User: How does a minibinder satisfy an exposed strand edge while covering the greasy patches and charges on either side? My target is dynein light chain from Ochrophyta.

Target: MPSMGDDWRMMWGAKVKLPLDMPDDILKDAIDTSREVLDKCHDFEAEGLASAEKIKRHLDEQWDPHWHVVIGRNFGSFVTHETRMFLYFYIGDKAVMMYKAG

Starting binder: SEALREATIYVNEPGAVILVNEDGSEELSFEEIEEFLEFMAGLRGMNSAKVTVVDEDGEEDVFFLARSSPEMLARQLRLVLRSVLEEARRRRQ

Modelled complex:
Amino acid sequence: MPSMGDDWRMMWGAKVKLPLDMPDDILKDAIDTSREVLDKCHDFEAEGLASAEKIKRHLDEQWDPHWHVVIGRNFGSFVTHETRMFLYFYIGDKAVMMYKAG
Amino acid sequence: SEALREATIYVNEPGAVILVNEDGSEELSFEEIEEFLEFMAGLRGMNSAKVTVVDEDGEEDVFFLARSSPEMLARQLRLVLRSVLEEARRRRQ
């Protein structure tokens, strides 16, 4: 199955899905911010929503709105062409999907 | 309509949606996931949500969405749910 595998790259401690549609400075900030927020998230079920909102607000503030952030442990990666600046990566066992739309 | 903060979706039966206000929860039932997704796309003022998906084995996955568009919520949730459904079917063989 020649087209079944996804391409991944380790970048700044995150396992990032390729291809990338994002400048490196935004990418690094998104990964670093997500790691910082998630490292402080000790109870994912209780604090995960606040974590997602912190990441989203940071991206809106630094890189202009409107960012969308999804965090979970077990969701598949799929590409949508309706979005701009799409990013999907893992930090540990947490998957983070984010994109700019709207 | 009210801002949706938390929803529970049962993959192997009609979905149950729990609207959690600051002082309680309300339960809505949908016979199909598509009805729920259309309801989500019609909500106003929703910025973020916690979504719990319960598969056929009773296992829970939790997702947190921080967003600014109800229409995009419904589209992203559809993709997440499709992924969860496909994994659950793979486990059952």

Expert: Binder F64 and A66 form backbone hydrogen bonds with target I71 and V69, while the binder's second helix rests against target F78 and Y99. All structures and binding effects here are computed, and would take experiments to confirm.

User: With that as the template, what does V62M/F63Y do?

Expert: It scores level with the template, which stays. On the binder's pairing strand, M62 still meets target E45, while Y63 keeps target G72 and F75 but leaves N74.

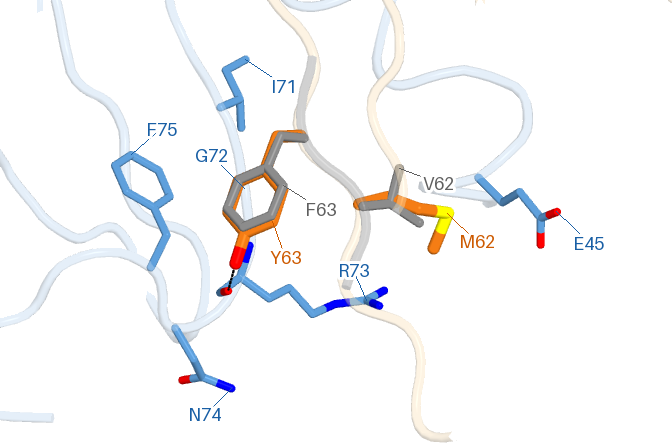
V62M/F63Y near target E45 and F75, with old side chains gray, new ones orange and target residues blue. Dashes in these pictures mark polar contacts in a single prediction; only those that persist from model to model count as bonds in the text.

User: And L65F/Q76E/L79R?

Expert: This mutant is predicted to boost binding and becomes the template. F65 still covers target V70. On the helix, E76 hydrogen-bonds to target Y99, and R79 exchanges contact with target F78 for a salt bridge to E82. Any of the three could be responsible.

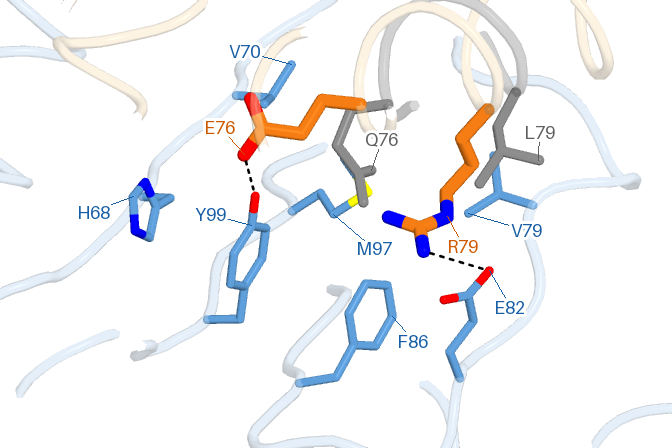
Q76E/L79R near target E82, M97 and Y99.

User: What about R75D/E86F?

Expert: It is inferior by the score. Binder positions 75 and 79 both lose their salt bridges to target E82, a plausible cost, while F86 merely takes over the contact with target F78.

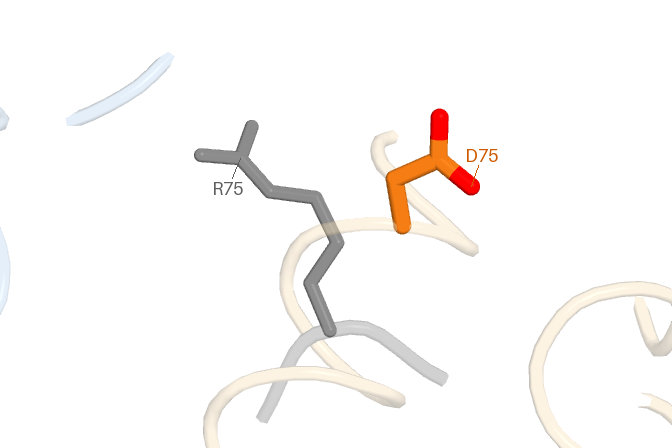
R75D, with the old binder overlaid on the new pose and no target residue near enough to draw.

User: R67A/E76A?

Expert: It scores above the template and replaces it. A67 lies against target H68, removing a positive charge near target K56 and R57, which may ease repulsion. A76 gives up the hydrogen bond to target Y99, so that bond appears dispensable.

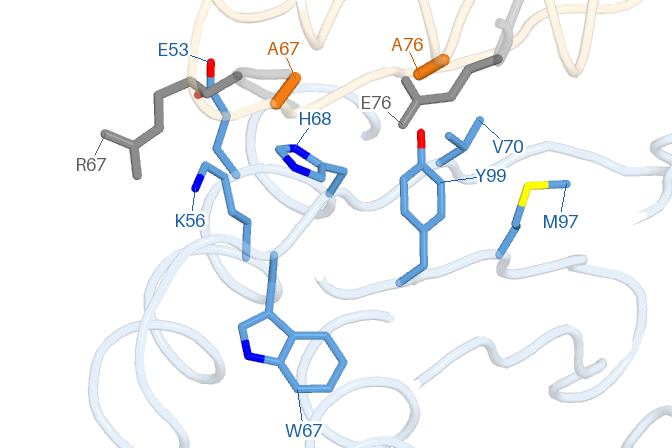
R67A/E76A near target K56, H68 and Y99.

User: How does E38R/V62I fare?

Expert: Predicted binding is essentially unchanged, so the template stands. Binder position 38 has no lasting contact either way, and I62 shifts from target F44 to E45.

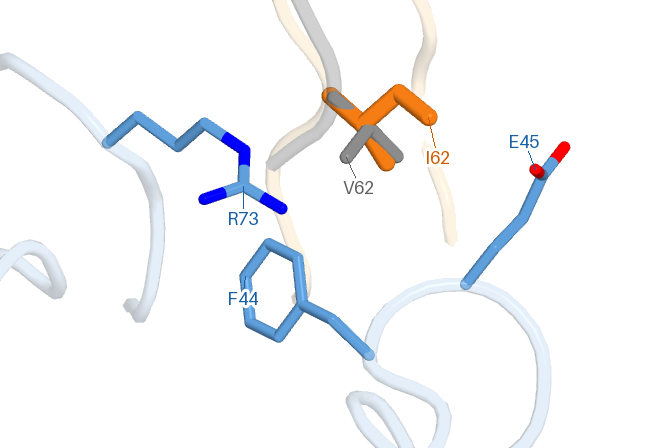
V62I beside target F44 and E45.

User: M72D/R79L/V80I?

Expert: It ties with the template and is not kept. D72 loses target A101 and G102, and L79 loses a hydrogen bond to target T83, but the larger I80 reaches target V70. Losses and gains may cancel.

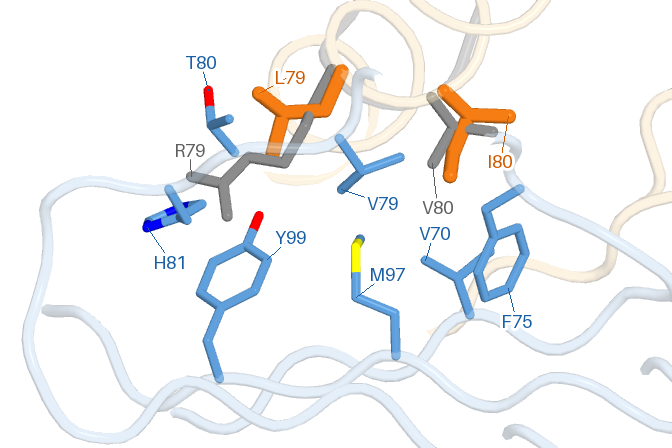
R79L/V80I near target V70, F75 and Y99.

User: What of N21D/S29T/A49L/M72A?

Expert: This mutant is more likely to bind, by the model, and is the new template. A72 keeps target H68 while releasing the chain end, A101 and G102. D21 and T29 make no stable contact, and binder position 49 still only grazes target L49. The contacts offer no clear cause.

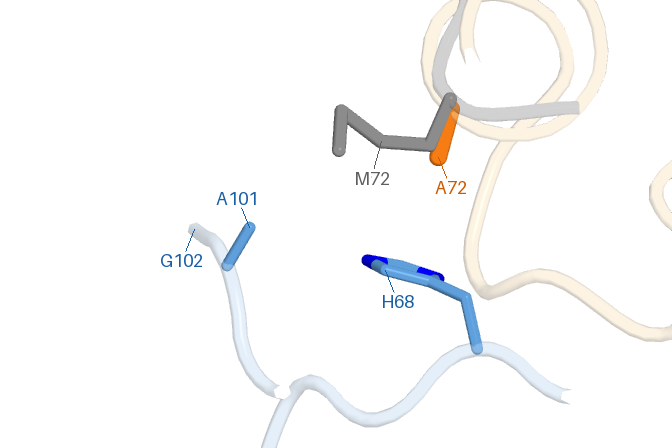
M72A near target H68, A101 and G102.

User: L49A/R79L?

Expert: It scores below the template. Binder position 49 stays marginal, and L79 adds target M97 to its contact with Y99, so the contacts leave the decline unexplained.

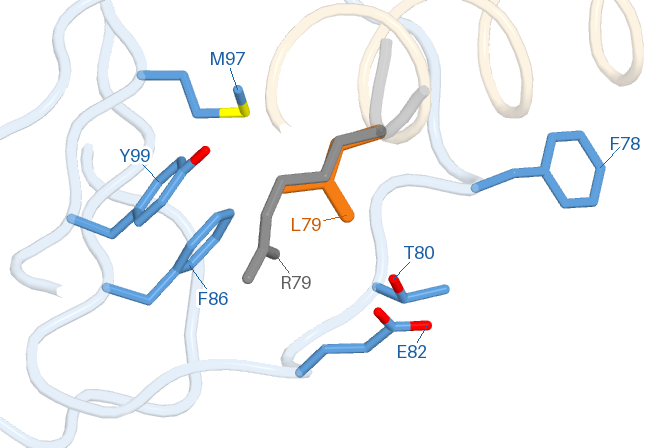
R79L near target M97 and Y99.

User: What happens with F64M/A67D/S68E?

Expert: It is predicted to diminish binding sharply. M64 keeps the backbone pairing but loses E45 on the target helix. D67 gains a hydrogen bond to target H68, whereas E68 forfeits serine's bonds to target K56 and H68. Both the missing ring and the loosened loop could matter.

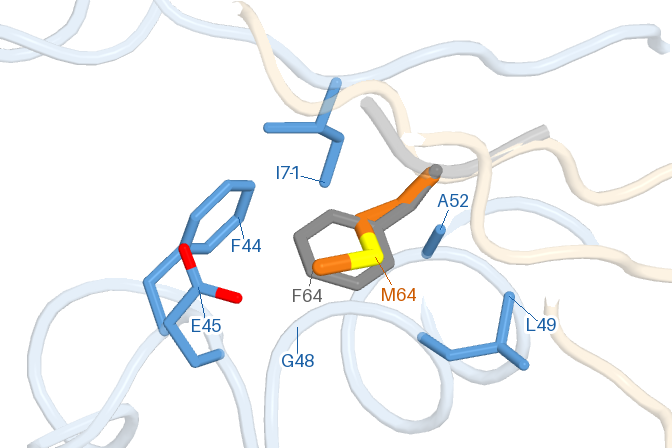
F64M beside target F44, E45 and L49.

User: R5V/F65M?

Expert: By the model, it is less likely to bind. V5 loses a glancing contact with target L49. M65 still touches target V70, though a flexible chain may cover it less well than a ring.

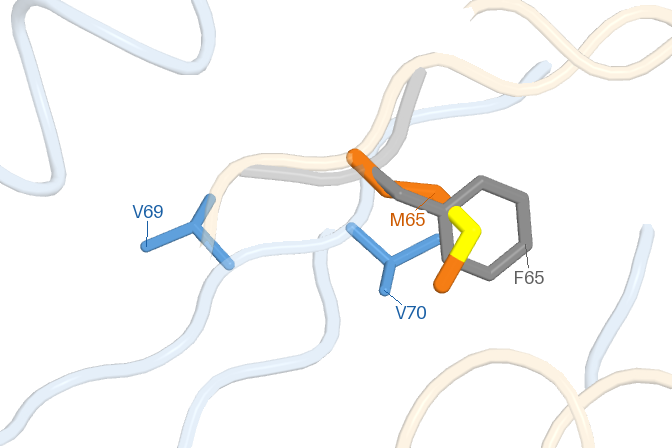
F65M beside target V69 and V70.

User: And F64I/S83D?

Expert: The pair is inferior by the score. I64 no longer reaches target E45, and D83 loses serine's hydrogen bond to the backbone of target F75, perhaps because a carboxylate cannot donate one.

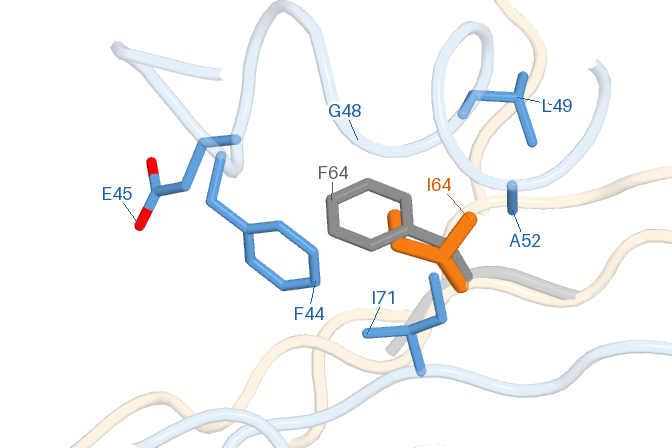
F64I beside target F44, E45 and L49.

User: F64Y/A67K?

Expert: This mutant scores far below the template. Y64 hydrogen-bonds to the backbone of target F44 and E45, and K67 to target Y99, yet binder S68 loses its backbone bond to target H68. Burying a hydroxyl or crowding the loop may cost more than the new bonds return.

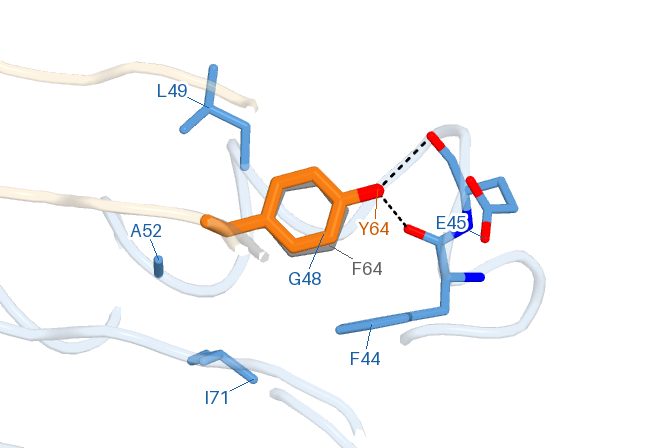
F64Y beside target F44, E45 and G48.

User: How about S48K/F65M/S68M/R79Y?

Expert: Together they are predicted to diminish binding. K48 forms a salt bridge with target E53, but M68 loses the hydrogen bond to target K56, and Y79 leaves target Y99. M65 again removes the ring over target V70. No single replacement can be blamed.

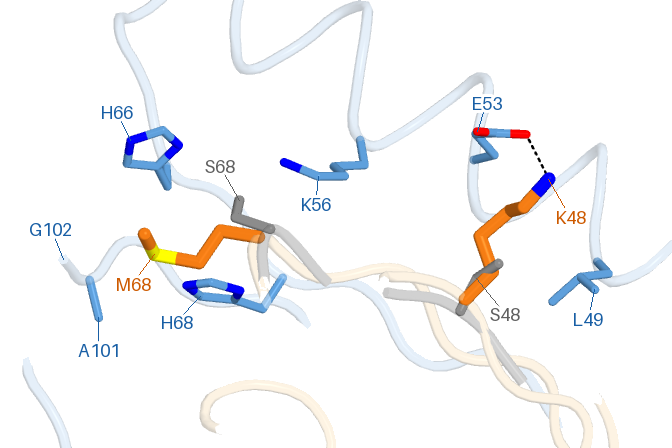
S48K/S68M near target E53, K56 and H66.

User: A67G/R79K/V84I/E87K?

Expert: It is less likely to bind, by the model. G67 only brushes target H68, and K79 moves from target Y99 to F78 and T80. I84 and K87 let go of target F75 and G76, suggesting a looser hold on that loop.

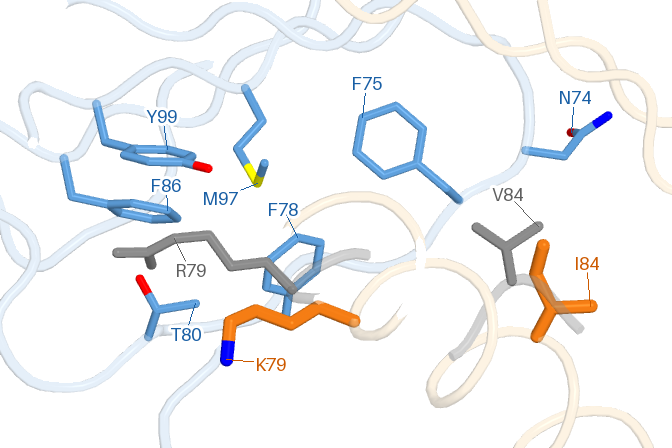
R79K/V84I near target F75, F78 and T80.

User: What does P14S/V62I do?

Expert: It is superior by the score and becomes the template. I62 moves from target F44 to E45, S14 stays off the interface, and binder R79 gains a hydrogen bond to the backbone of target T80. V62I brought no gain alongside E38R, so the cause is uncertain.

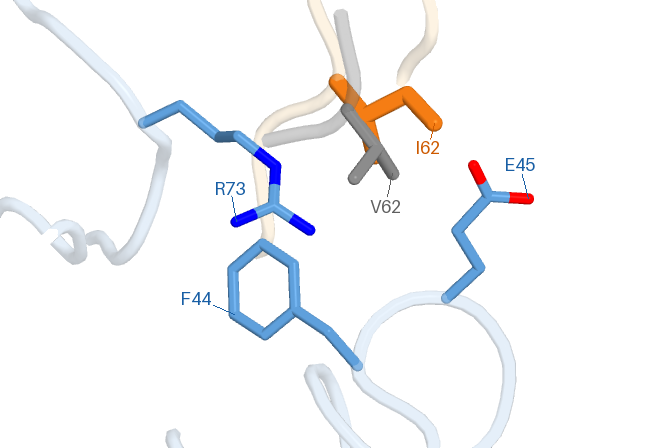
V62I near target F44, E45 and R73.

User: A72L/S83Y?

Expert: That scores below the template. L72 still meets target H68, but binder A67 loses its contact with that histidine and S68 its backbone bond. Y83 bonds to the target backbone at V79 instead of F75. The added bulk may displace the binder.

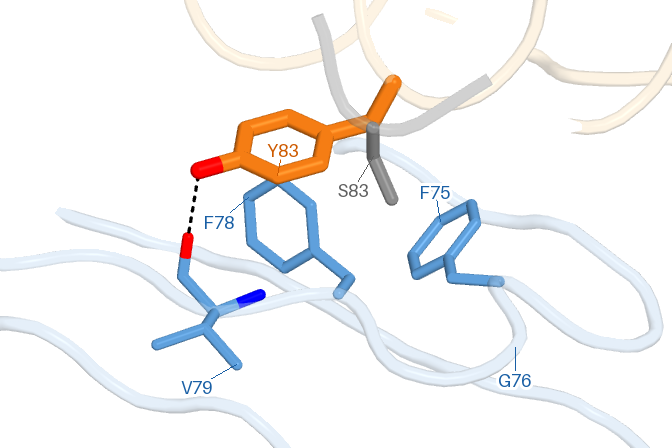
S83Y near target F75, F78 and V79.

User: F63I/A66Y/R79W/R90W?

Expert: These replacements are predicted to diminish binding. I63 retains target F75. Y66 hydrogen-bonds to target E53 while binder S48 loses it, possibly through crowding. W79 drops the bond to target T80, and W90 loses a faint contact with target F78.

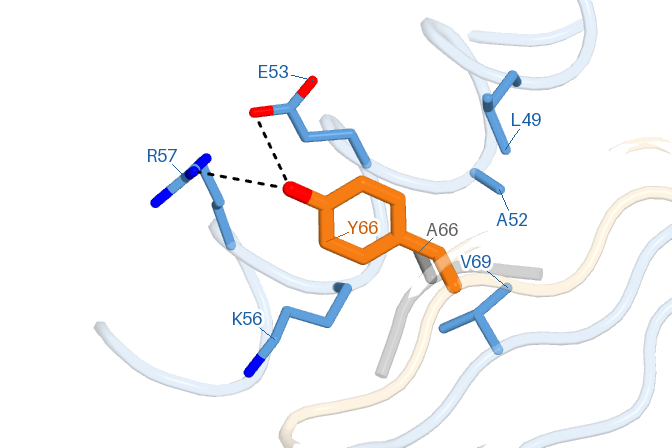
A66Y near target L49, E53 and K56.

User: Which design comes out best, and what does this target want?

Expert: The best scores far above the start and carries P14S/N21D/S29T/A49L/V62I/L65F/R67A/M72A/Q76A/L79R.

Its sequence: SEALREATIYVNESGAVILVDEDGSEELTFEEIEEFLEFMAGLRGMNSLKVTVVDEDGEEDIFFFAASSPEALARALRRVLRSVLEEARRRRQ

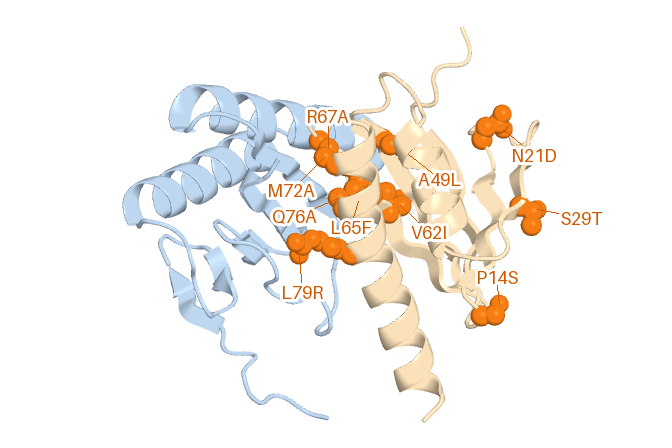
The final complex, with the target pale blue, the binder pale orange and side chains changed from the start as orange spheres.

The predictions favor a binder strand paired with target V69 and I71, with F64 against the target helix, F65 over target V70 and a small A66. In the following loop they favor A67 beside target H68, and S68 hydrogen-bonding to target K56 and H68. On the binder helix they favor alanine at 72 and 76, R79 reaching target T80 and Y99, and S83 and E87 bonding to the target loop's backbone.

They disfavor mutants that replace either phenylalanine at 64 or 65, enlarge 66, 68 or 83, put a charge at 67, or make 75 acidic. Because the replacements come in groups, each single-position preference remains an inference.